# Nanobody interface with a Thermoprotei MoaD/ThiS family protein

A loop glutamate sits among hydrophobic and basic side chains at this site on the target, a MoaD/ThiS family protein from Thermoprotei. The binder is a 123-residue nanobody (VHH). Every structure and binding effect described here is a computational prediction, not a measurement.

Target sequence: MRLELITPTTGRVVKEVVLKGTVKLSDVVDAVFNELGVKMRYSDLEPYYLVVINGKQLEEGVRWDIIYLDDDDYVVIIPFASGG

Starting design: QLQLQESGPGLVKPSETLSLTCTVSGGSISSEYSVWGWIRQPPGKGLEWIGHILSSGIADYNPSLENRVTISVDTSKNQFSLKLSSVTAADTAVYYCARILGVSGGEPSIDYRGQGTLVTVSS

Predicted starting complex, target first:
């Protein structure tokens, strides 16, 4: 799968992550932080970021520990947009 | 409008299996990224997440219950179910089926819930 995220700490990160079966978004994000040597957890981002899966934005309030991903998924994690 | 309704016996004998069904109406159980789950509230206590399932059949369970819990989905009937084996008086609670938004951080987060059904474990 492909993960794209933009944070002040990491800058823009685009990672190809090989999944074996179905994996939680929380675990993917934590694995990427661990690989980069960044001392952060998915929960540090979750309150401030939106999730877009395959071009579709998920509903607000969906937690990342119940978002299940397959190896074909493309996920973009972006900060909350200001204004409408 | 999405609606969820619990059904099943309100009285279960100790050591037997609690069995409930949730019927989803006003929407599809196969809706993309939807997570369907069971929660319960014992008398005088907070909400406890039991587990949840996707329409694909992928399930996850509360570690404290996982050895006794099975959640199943039947997409053709737009239903999902709970089986909790080897029940005791501690399993007496109001049981709700729900669409789950998250399970971390204490109590479960949900946006749609059934009315709840009291299940009493008694001889």
């Amino acid at each position: 799968m492909r993960l794209e995220l933009i944070t002040p700490t990491t800058g823009r990160v685009v990672k190809e992550v090989v999944l074996k079966g179905t994996v939680k978004l929380s675990d993917v994000v934590d694995a990427v932080f661990n690989e980069l040597g960044v001392k952060m957890r998915y929960s540090d981002l979750e309150p401030y970021y939106l999730v877009v899966i395959n071009g579709k934005q998920l509903e607000e309030g969906v937690r990342w520990d119940i978002i299940y991903l397959d190896d074909d998924d493309y996920v973009v994690i972006i900060p909350f947009a200001s204004g409408g | 409008q999405l609606q969820l309704q619990e059904s099943g016996p309100g009285l279960v004998k100790p050591s037997e299996t609690l069995s409930l069904t949730c019927t989803v109406s006003g929407g599809s159980i196969s809706s993309e990224y939807s997570v369907w789950g069971w929660i319960r509230q014992p008398p005088g206590k907070g909400l406890e997440w039991i587990g949840h399932i996707l329409s694909s059949g992928i399930a996850d369970y509360n570690p404290s219950l996982e050895n006794r819990v099975t959640i199943s989905v039947d997409t053709s009937k737009n239903q999902f179910s709970l089986k909790l084996s080897s029940v005791t008086a501690a399993d007496t609670a109001v049981y709700y089926c729900a669409r789950i938004l998250g399970v971390s951080g204490g109590e479960p987060s949900i946006d749609y819930r059934g009315q709840g059904t009291l299940v009493t474990v008694s001889s």

Residues are numbered sequentially along each chain, without an antibody numbering scheme. The glutamate is target E59, which initially forms a salt bridge with binder R99 and also lies near binder D111. Binder Y33 rests against target I53 and L58, while CDR2 gathers around target Y68. Each mutant is built on the running best and compared with it, beginning with the starting design.

## Polar contacts of CDR2

With H52L and D111Y, the binder is predicted to hold the target less avidly. In the starting design, H52 of CDR2 hydrogen-bonds to target Y68, which a leucine side chain cannot do. Tyrosine at 111 in CDR3 removes a negative charge near target E59 but adds considerable bulk. The mutant has no reliable modelled pose, so the cost cannot be assigned to either change.

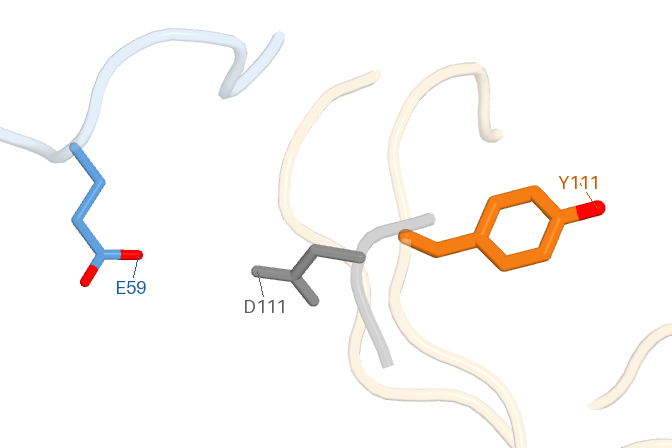
D111Y near target E59, overlaid on the earlier design's pose, with the old side chain in gray, the new one in orange and the target's residues in blue. Here and below, any dashes link polar atoms that lie close in one sampled model; some don't hold up in repeat predictions, and the text doesn't count them.

For binding to the target, Y33H with D60L is predicted to be strongly detrimental. Histidine offers target I53 and L58 a smaller, more polar ring than the CDR1 tyrosine, and leucine cannot keep the salt bridge between binder D60 and target K24. Either loss could matter, but the mutant cannot be placed on the target with confidence. The starting design remains the running best.

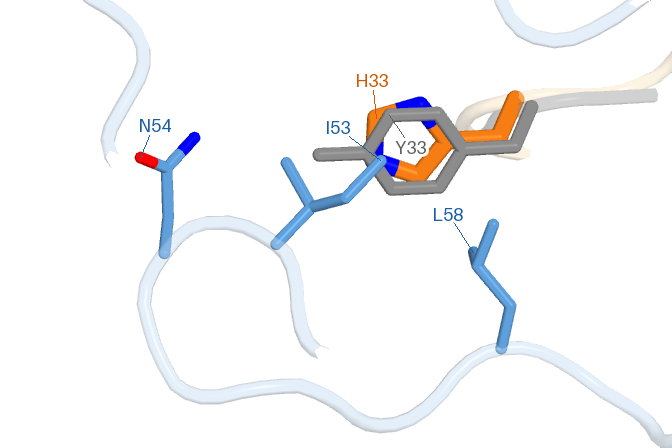
Y33H overlaid on the earlier design's pose, with target I53, N54 and L58.

## CDR1 and CDR3 along the charged loop

Against the running best, S34N and S109E are predicted to make a much better binder. Neither serine has a lasting target contact. In the mutant, E109 of CDR3 forms a salt bridge with target R63, while N34 of CDR1 only grazes target E59. The new charge pair is a plausible source of the gain, though the changes come together and the whole pose shifts.

In that shift, binder S30 gains a backbone hydrogen bond to target K56, and binder Y33 settles against the same lysine. Binder E32 gives up its salt bridge with target K56 and ends up near target E59. Binder H52 loses its hydrogen bond to target Y68, and binder D60 its salt bridge with target K24. Both changes are carried forward.

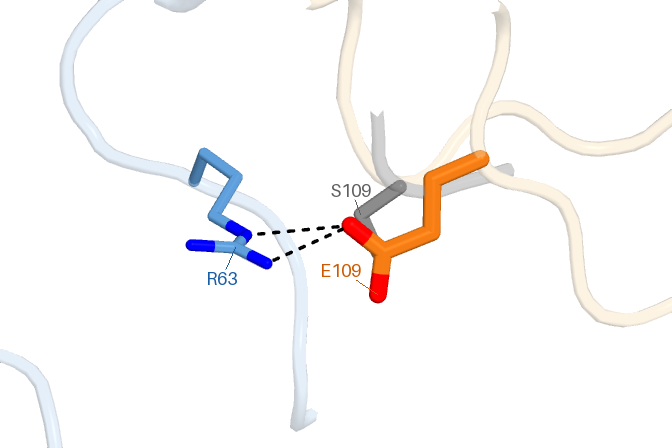
S109E with target R63.

In the presence of E32G and G106D, modelled binding appears enhanced. Binder E32 hydrogen-bonds to the backbone of target Q57, but holds its negative charge close to target E59. Glycine only brushes target K56 and Q57, so relief from repulsion may outweigh the lost bond. Position 106 in CDR3 has no stable contact before or after, and its share is unknown. Both changes are kept.

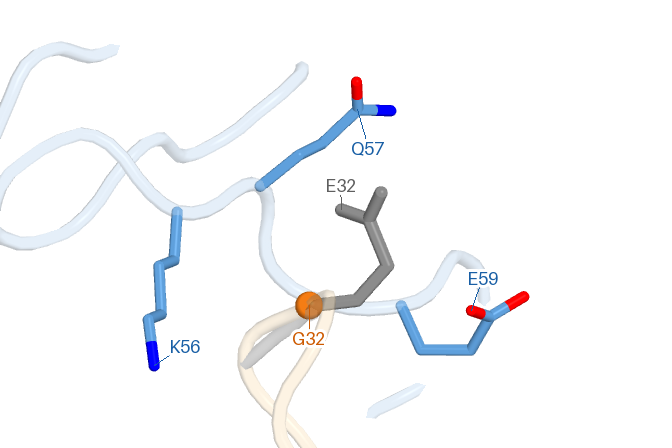
E32G with target K56, Q57 and E59.

S30R and D111S, compared with the running best, produce tighter predicted binding. Binder position 30 makes the same backbone hydrogen bond to target K56 with either side chain. At 111, an acid near target E59 becomes a serine that hydrogen-bonds to it, which is the clearer chemical reason for a gain. Binder L101 now also packs against target E59, and the salt bridge from binder E109 to target R63, not steady in every model, is present again. Packing is lost between binder Y33 and target I67, and between binder R99 and target E59, although the latter pair keeps its salt bridge. This mutant becomes the running best.

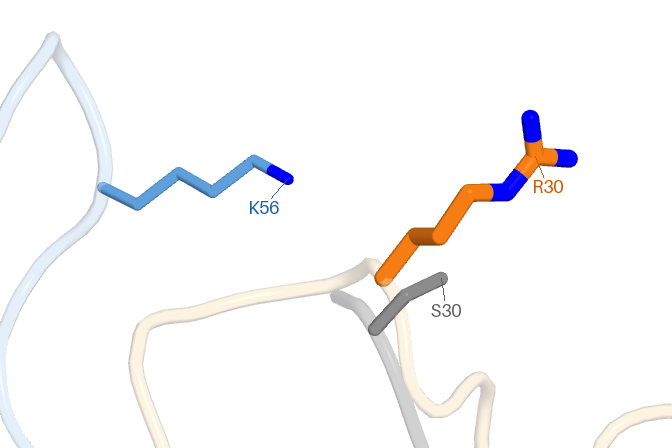
S30R with target K56.

## The hydrophobic surfaces around target I53 and Y68

With Y33A and I58Y, the binder is expected to bind less avidly. Binder Y33 lies against target I53, K56 and L58, and its backbone pairs with those of target Q57 and E59. Alanine reaches the same three side chains, presumably covering less of them, and loses the backbone bond to target E59. In CDR2, I58 touches target T22 and Y68, whereas the larger tyrosine retains only T22. Both positions give something up, and neither change is kept.

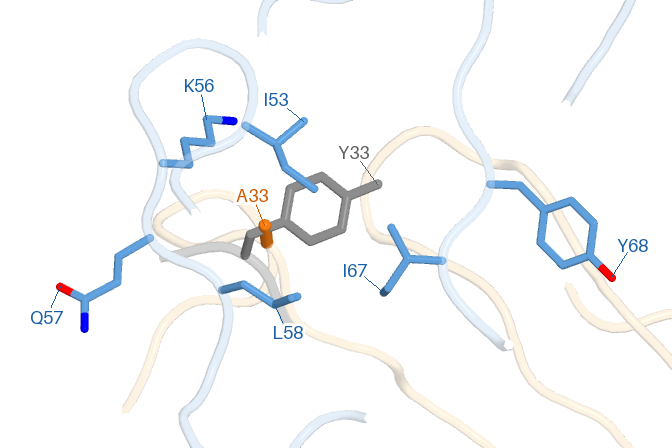
Y33A among target I53, K56, Q57, L58, I67 and Y68.

For predicted binding, R30S with Y33R is highly detrimental. Binder R33 still touches target I53, and it finds a hydrogen bond to the backbone of target Y68 and a salt bridge with target D73. However, it abandons the tyrosine's contacts along target K56 to E59. Binder position 30 also lets go of target K56, and binder L54 of target I67. The new polar contacts seem a poor exchange for CDR1 lying closely along the loop.

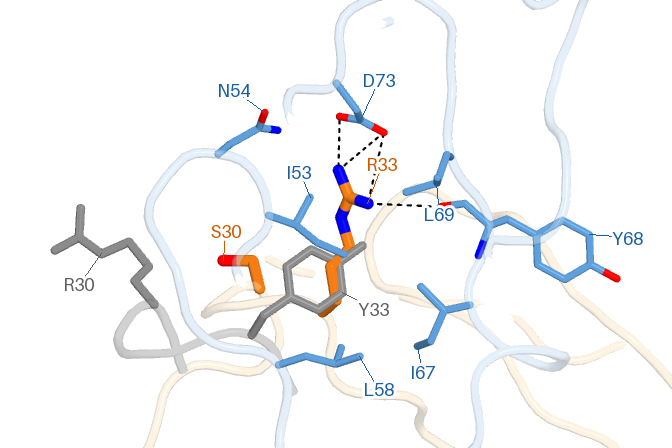
Y33R and R30S, with target residues including I53, L58, Y68 and D73.

Against the running best, D60L and G102S are predicted to leave a poorer binder. Binder L60 packs against target Y68, which the aspartate only skims. In CDR3, S102 leans on target R63, where glycine lightly touches target R63 and I66. Binder Y33 and R99 regain packing with target I67 and E59, respectively, but the salt bridge from binder E109 to target R63 disappears. That loss may outweigh all the added packing.

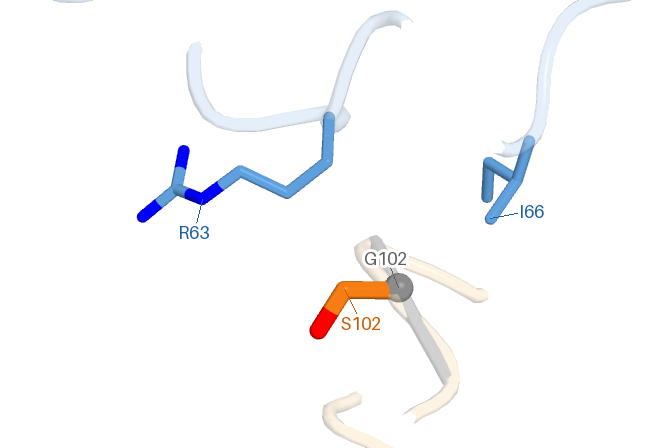
G102S with target R63 and I66.

## Around target E59 and I66

In the presence of H52M and R99H, computed binding appears greatly diminished. In the running best, binder H52 rests on target I66 and binder R99 pairs with target E59. Methionine swaps a ring for a flexible chain, while histidine is shorter than arginine and mostly uncharged. A lost salt bridge is a reasonable suspect, but there is no trustworthy pose to confirm it.

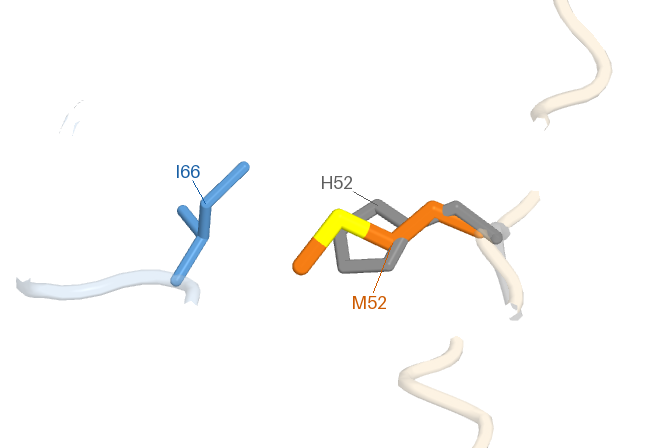
H52M overlaid on the earlier design's pose, with target I66.

R30E and R99Y, compared with the running best, produce far looser predicted binding. Tyrosine cannot supply the positive charge that binder R99 offers target E59. Glutamate at 30 reverses a charge, although it could in principle keep the backbone bond to target K56. The mutant's placement is uncertain, so this reading rests on the old contacts alone.

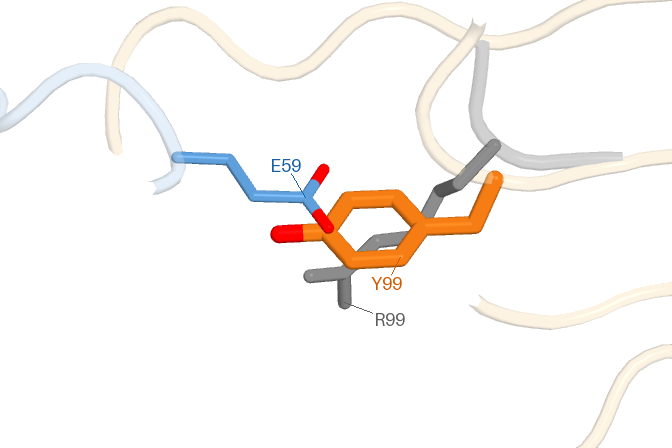
R99Y overlaid on the earlier design's pose, with target E59.

With G32D and S111D, the binder is predicted to bind much less avidly. Binder G32 makes only glancing contacts and S111 hydrogen-bonds to target E59, whereas both aspartates put negative charge beside that glutamate. Binder R99 gains packing against it and binder L101 loses it. Repulsion from CDR1 and CDR3 at once is the likely cause, consistent with the earlier gains when acids leave these positions.

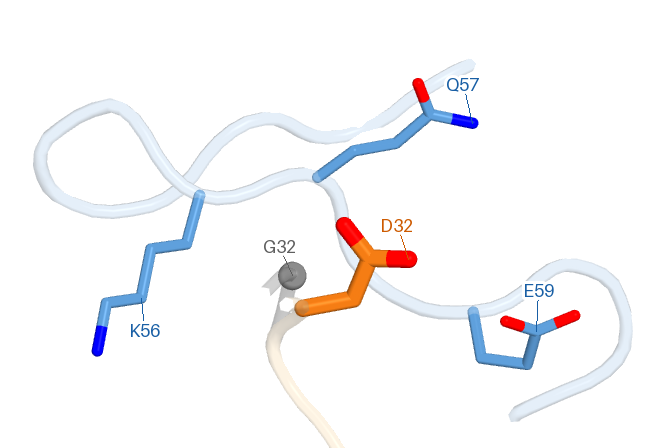
G32D with target K56, Q57 and E59.

For binding to the target, L54I with G102F is computed to be severely detrimental. Binder L54 fits against target I67 and Y68, and isoleucine, though equally hydrophobic, branches closer to the backbone. Phenylalanine at 102 puts a large ring where glycine sits near target R63 and I66. Crowding is possible at either place, but no dependable pose emerges to explain the result.

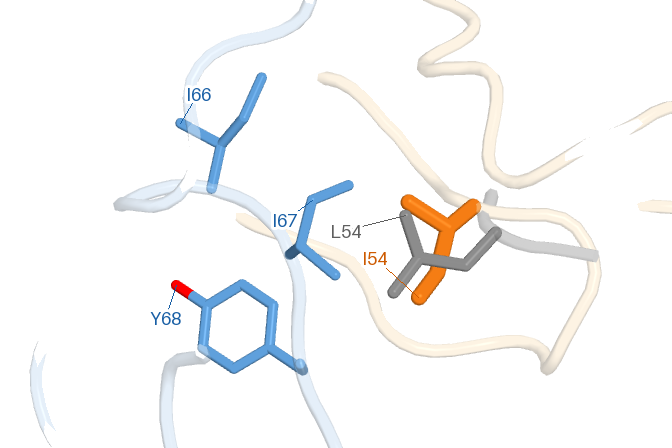
L54I with target I66, I67 and Y68.

Against the running best, R30D and G32E are predicted to leave binding essentially unchanged. Binder D30 keeps the backbone hydrogen bond to target K56, suggesting that this contact needs no positive side chain. Binder E32, like the glycine, only skims target K56 and Q57, and binder R99 adds packing against target E59. Here the new glutamate is not found close to target E59, so an acid at 32 may be costly only when it approaches that charge. The running best stays as it is.

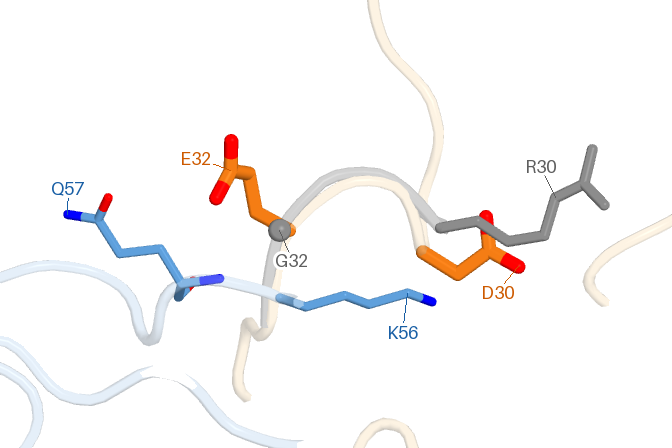
R30D and G32E with target K56 and Q57.

In the presence of R99H and I100M, predicted binding appears diminished. Binder H99 still touches target E59, but without the arginine's salt bridge. The same glutamate also loses its packing with binder L101 and its hydrogen bond from binder S111. Binder position 100 stays marginal, with isoleucine grazing target V62 and I66 and methionine only V62. The contacts point to the thinner network around target E59, though R99H is not tested alone.

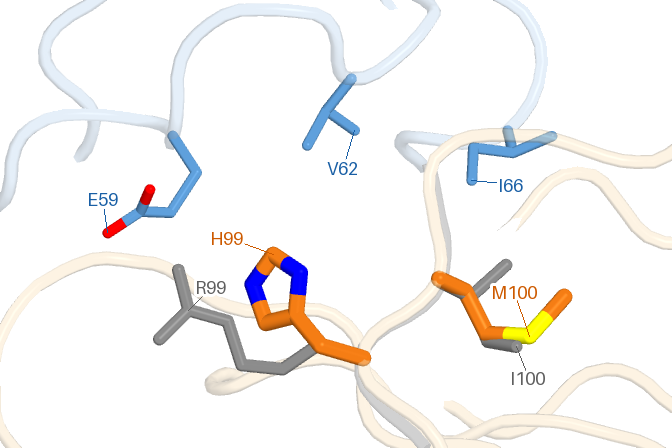
R99H and I100M with target E59, V62 and I66.

G32E and R99D, set against the running best, produce looser modelled binding. Binder position 32 keeps its faint contact with target K56 and Q57. At 99, the salt bridge to target E59 gives way to two neighbouring acids, and binder L101 loses its hold on that glutamate. Since G32E is tolerated alongside R30D, the charge reversal at 99 is the likelier cause.

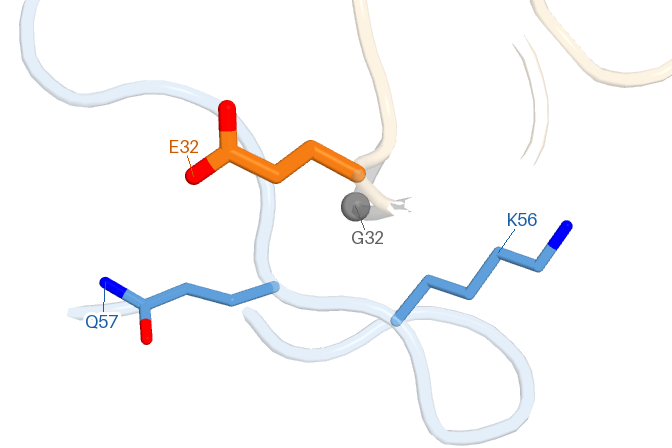
G32E with target K56 and Q57.

## Target R63 and the CDR1 contact surface

With R30S and E109Y, the binder is expected to bind far less avidly. Binder S30 preserves the backbone bond to target K56. Binder Y109 lies against target R63 but cannot replace the glutamate's salt bridge. This suggests that the arginine is better served by an opposite charge than by an aromatic ring, although a contribution from R30S cannot be excluded.

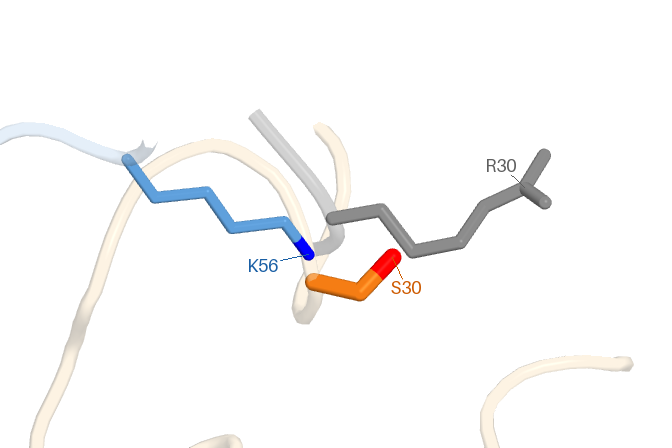
R30S with target K56.

For predicted binding, Y33R with V35Q is strongly detrimental. Arginine replaces the binder ring that covers target I53, K56 and L58, and glutamine replaces the binder valine resting on target I66. Both changes present polar groups to largely hydrophobic surfaces, which probably suits them poorly, though the modelled pose is too uncertain to show new contacts. Neither change is kept.

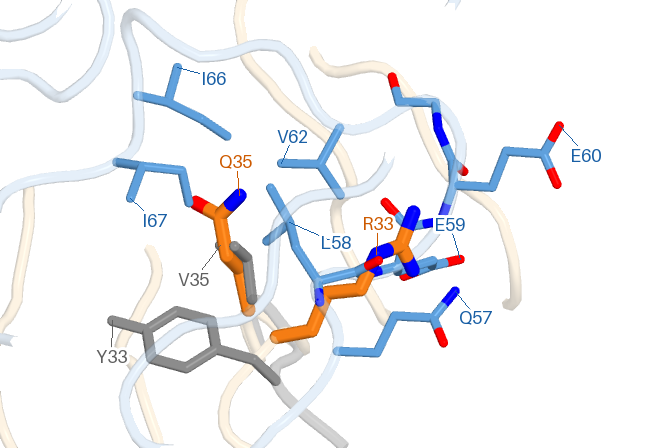
Y33R and V35Q overlaid on the earlier design's pose, with target residues including L58, E59, V62 and I66.

## The interface as a whole

The best design overall carries S30R, E32G, S34N, G106D, S109E and D111S. It is predicted to bind far better than the starting design, and its interface is modelled with confidence.

Final sequence: QLQLQESGPGLVKPSETLSLTCTVSGGSIRSGYNVWGWIRQPPGKGLEWIGHILSSGIADYNPSLENRVTISVDTSKNQFSLKLSSVTAADTAVYYCARILGVSGDEPEISYRGQGTLVTVSS

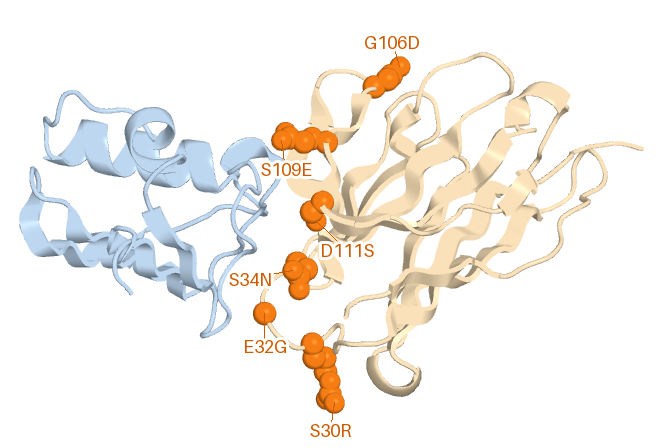
The final complex, with the target in pale blue, the binder in pale orange and the side chains that differ from the start as orange spheres.

The predictions favor a binder that complements the charges of the target's loop. Target E59 is best met by an arginine at binder position 99, a small neutral hydrogen-bonding side chain such as serine at 111, and leucine at 101. That leucine also packs against target G61 and V62 and pairs with the backbone of target R63, whose side chain calls for an acid at binder position 109.

Around these charges, the favored designs retain their hydrophobic packing. Binder Y33 covers target I53, K56 and L58 while its backbone bonds to target Q57 and E59. Binder V35 and H52 rest on target I66, binder L54 on target I67 and Y68, and binder I58 on target T22 and Y68. Glycine suits binder positions 32 and 102, while position 30 makes a backbone hydrogen bond and appears able to accept either charge.

The predictions disfavor acids that come close to target E59, the loss of either salt bridge, and small or more polar replacements for binder Y33. Because the changes come in pairs, these preferences are firmest where several mutants agree, as at binder positions 33 and 99.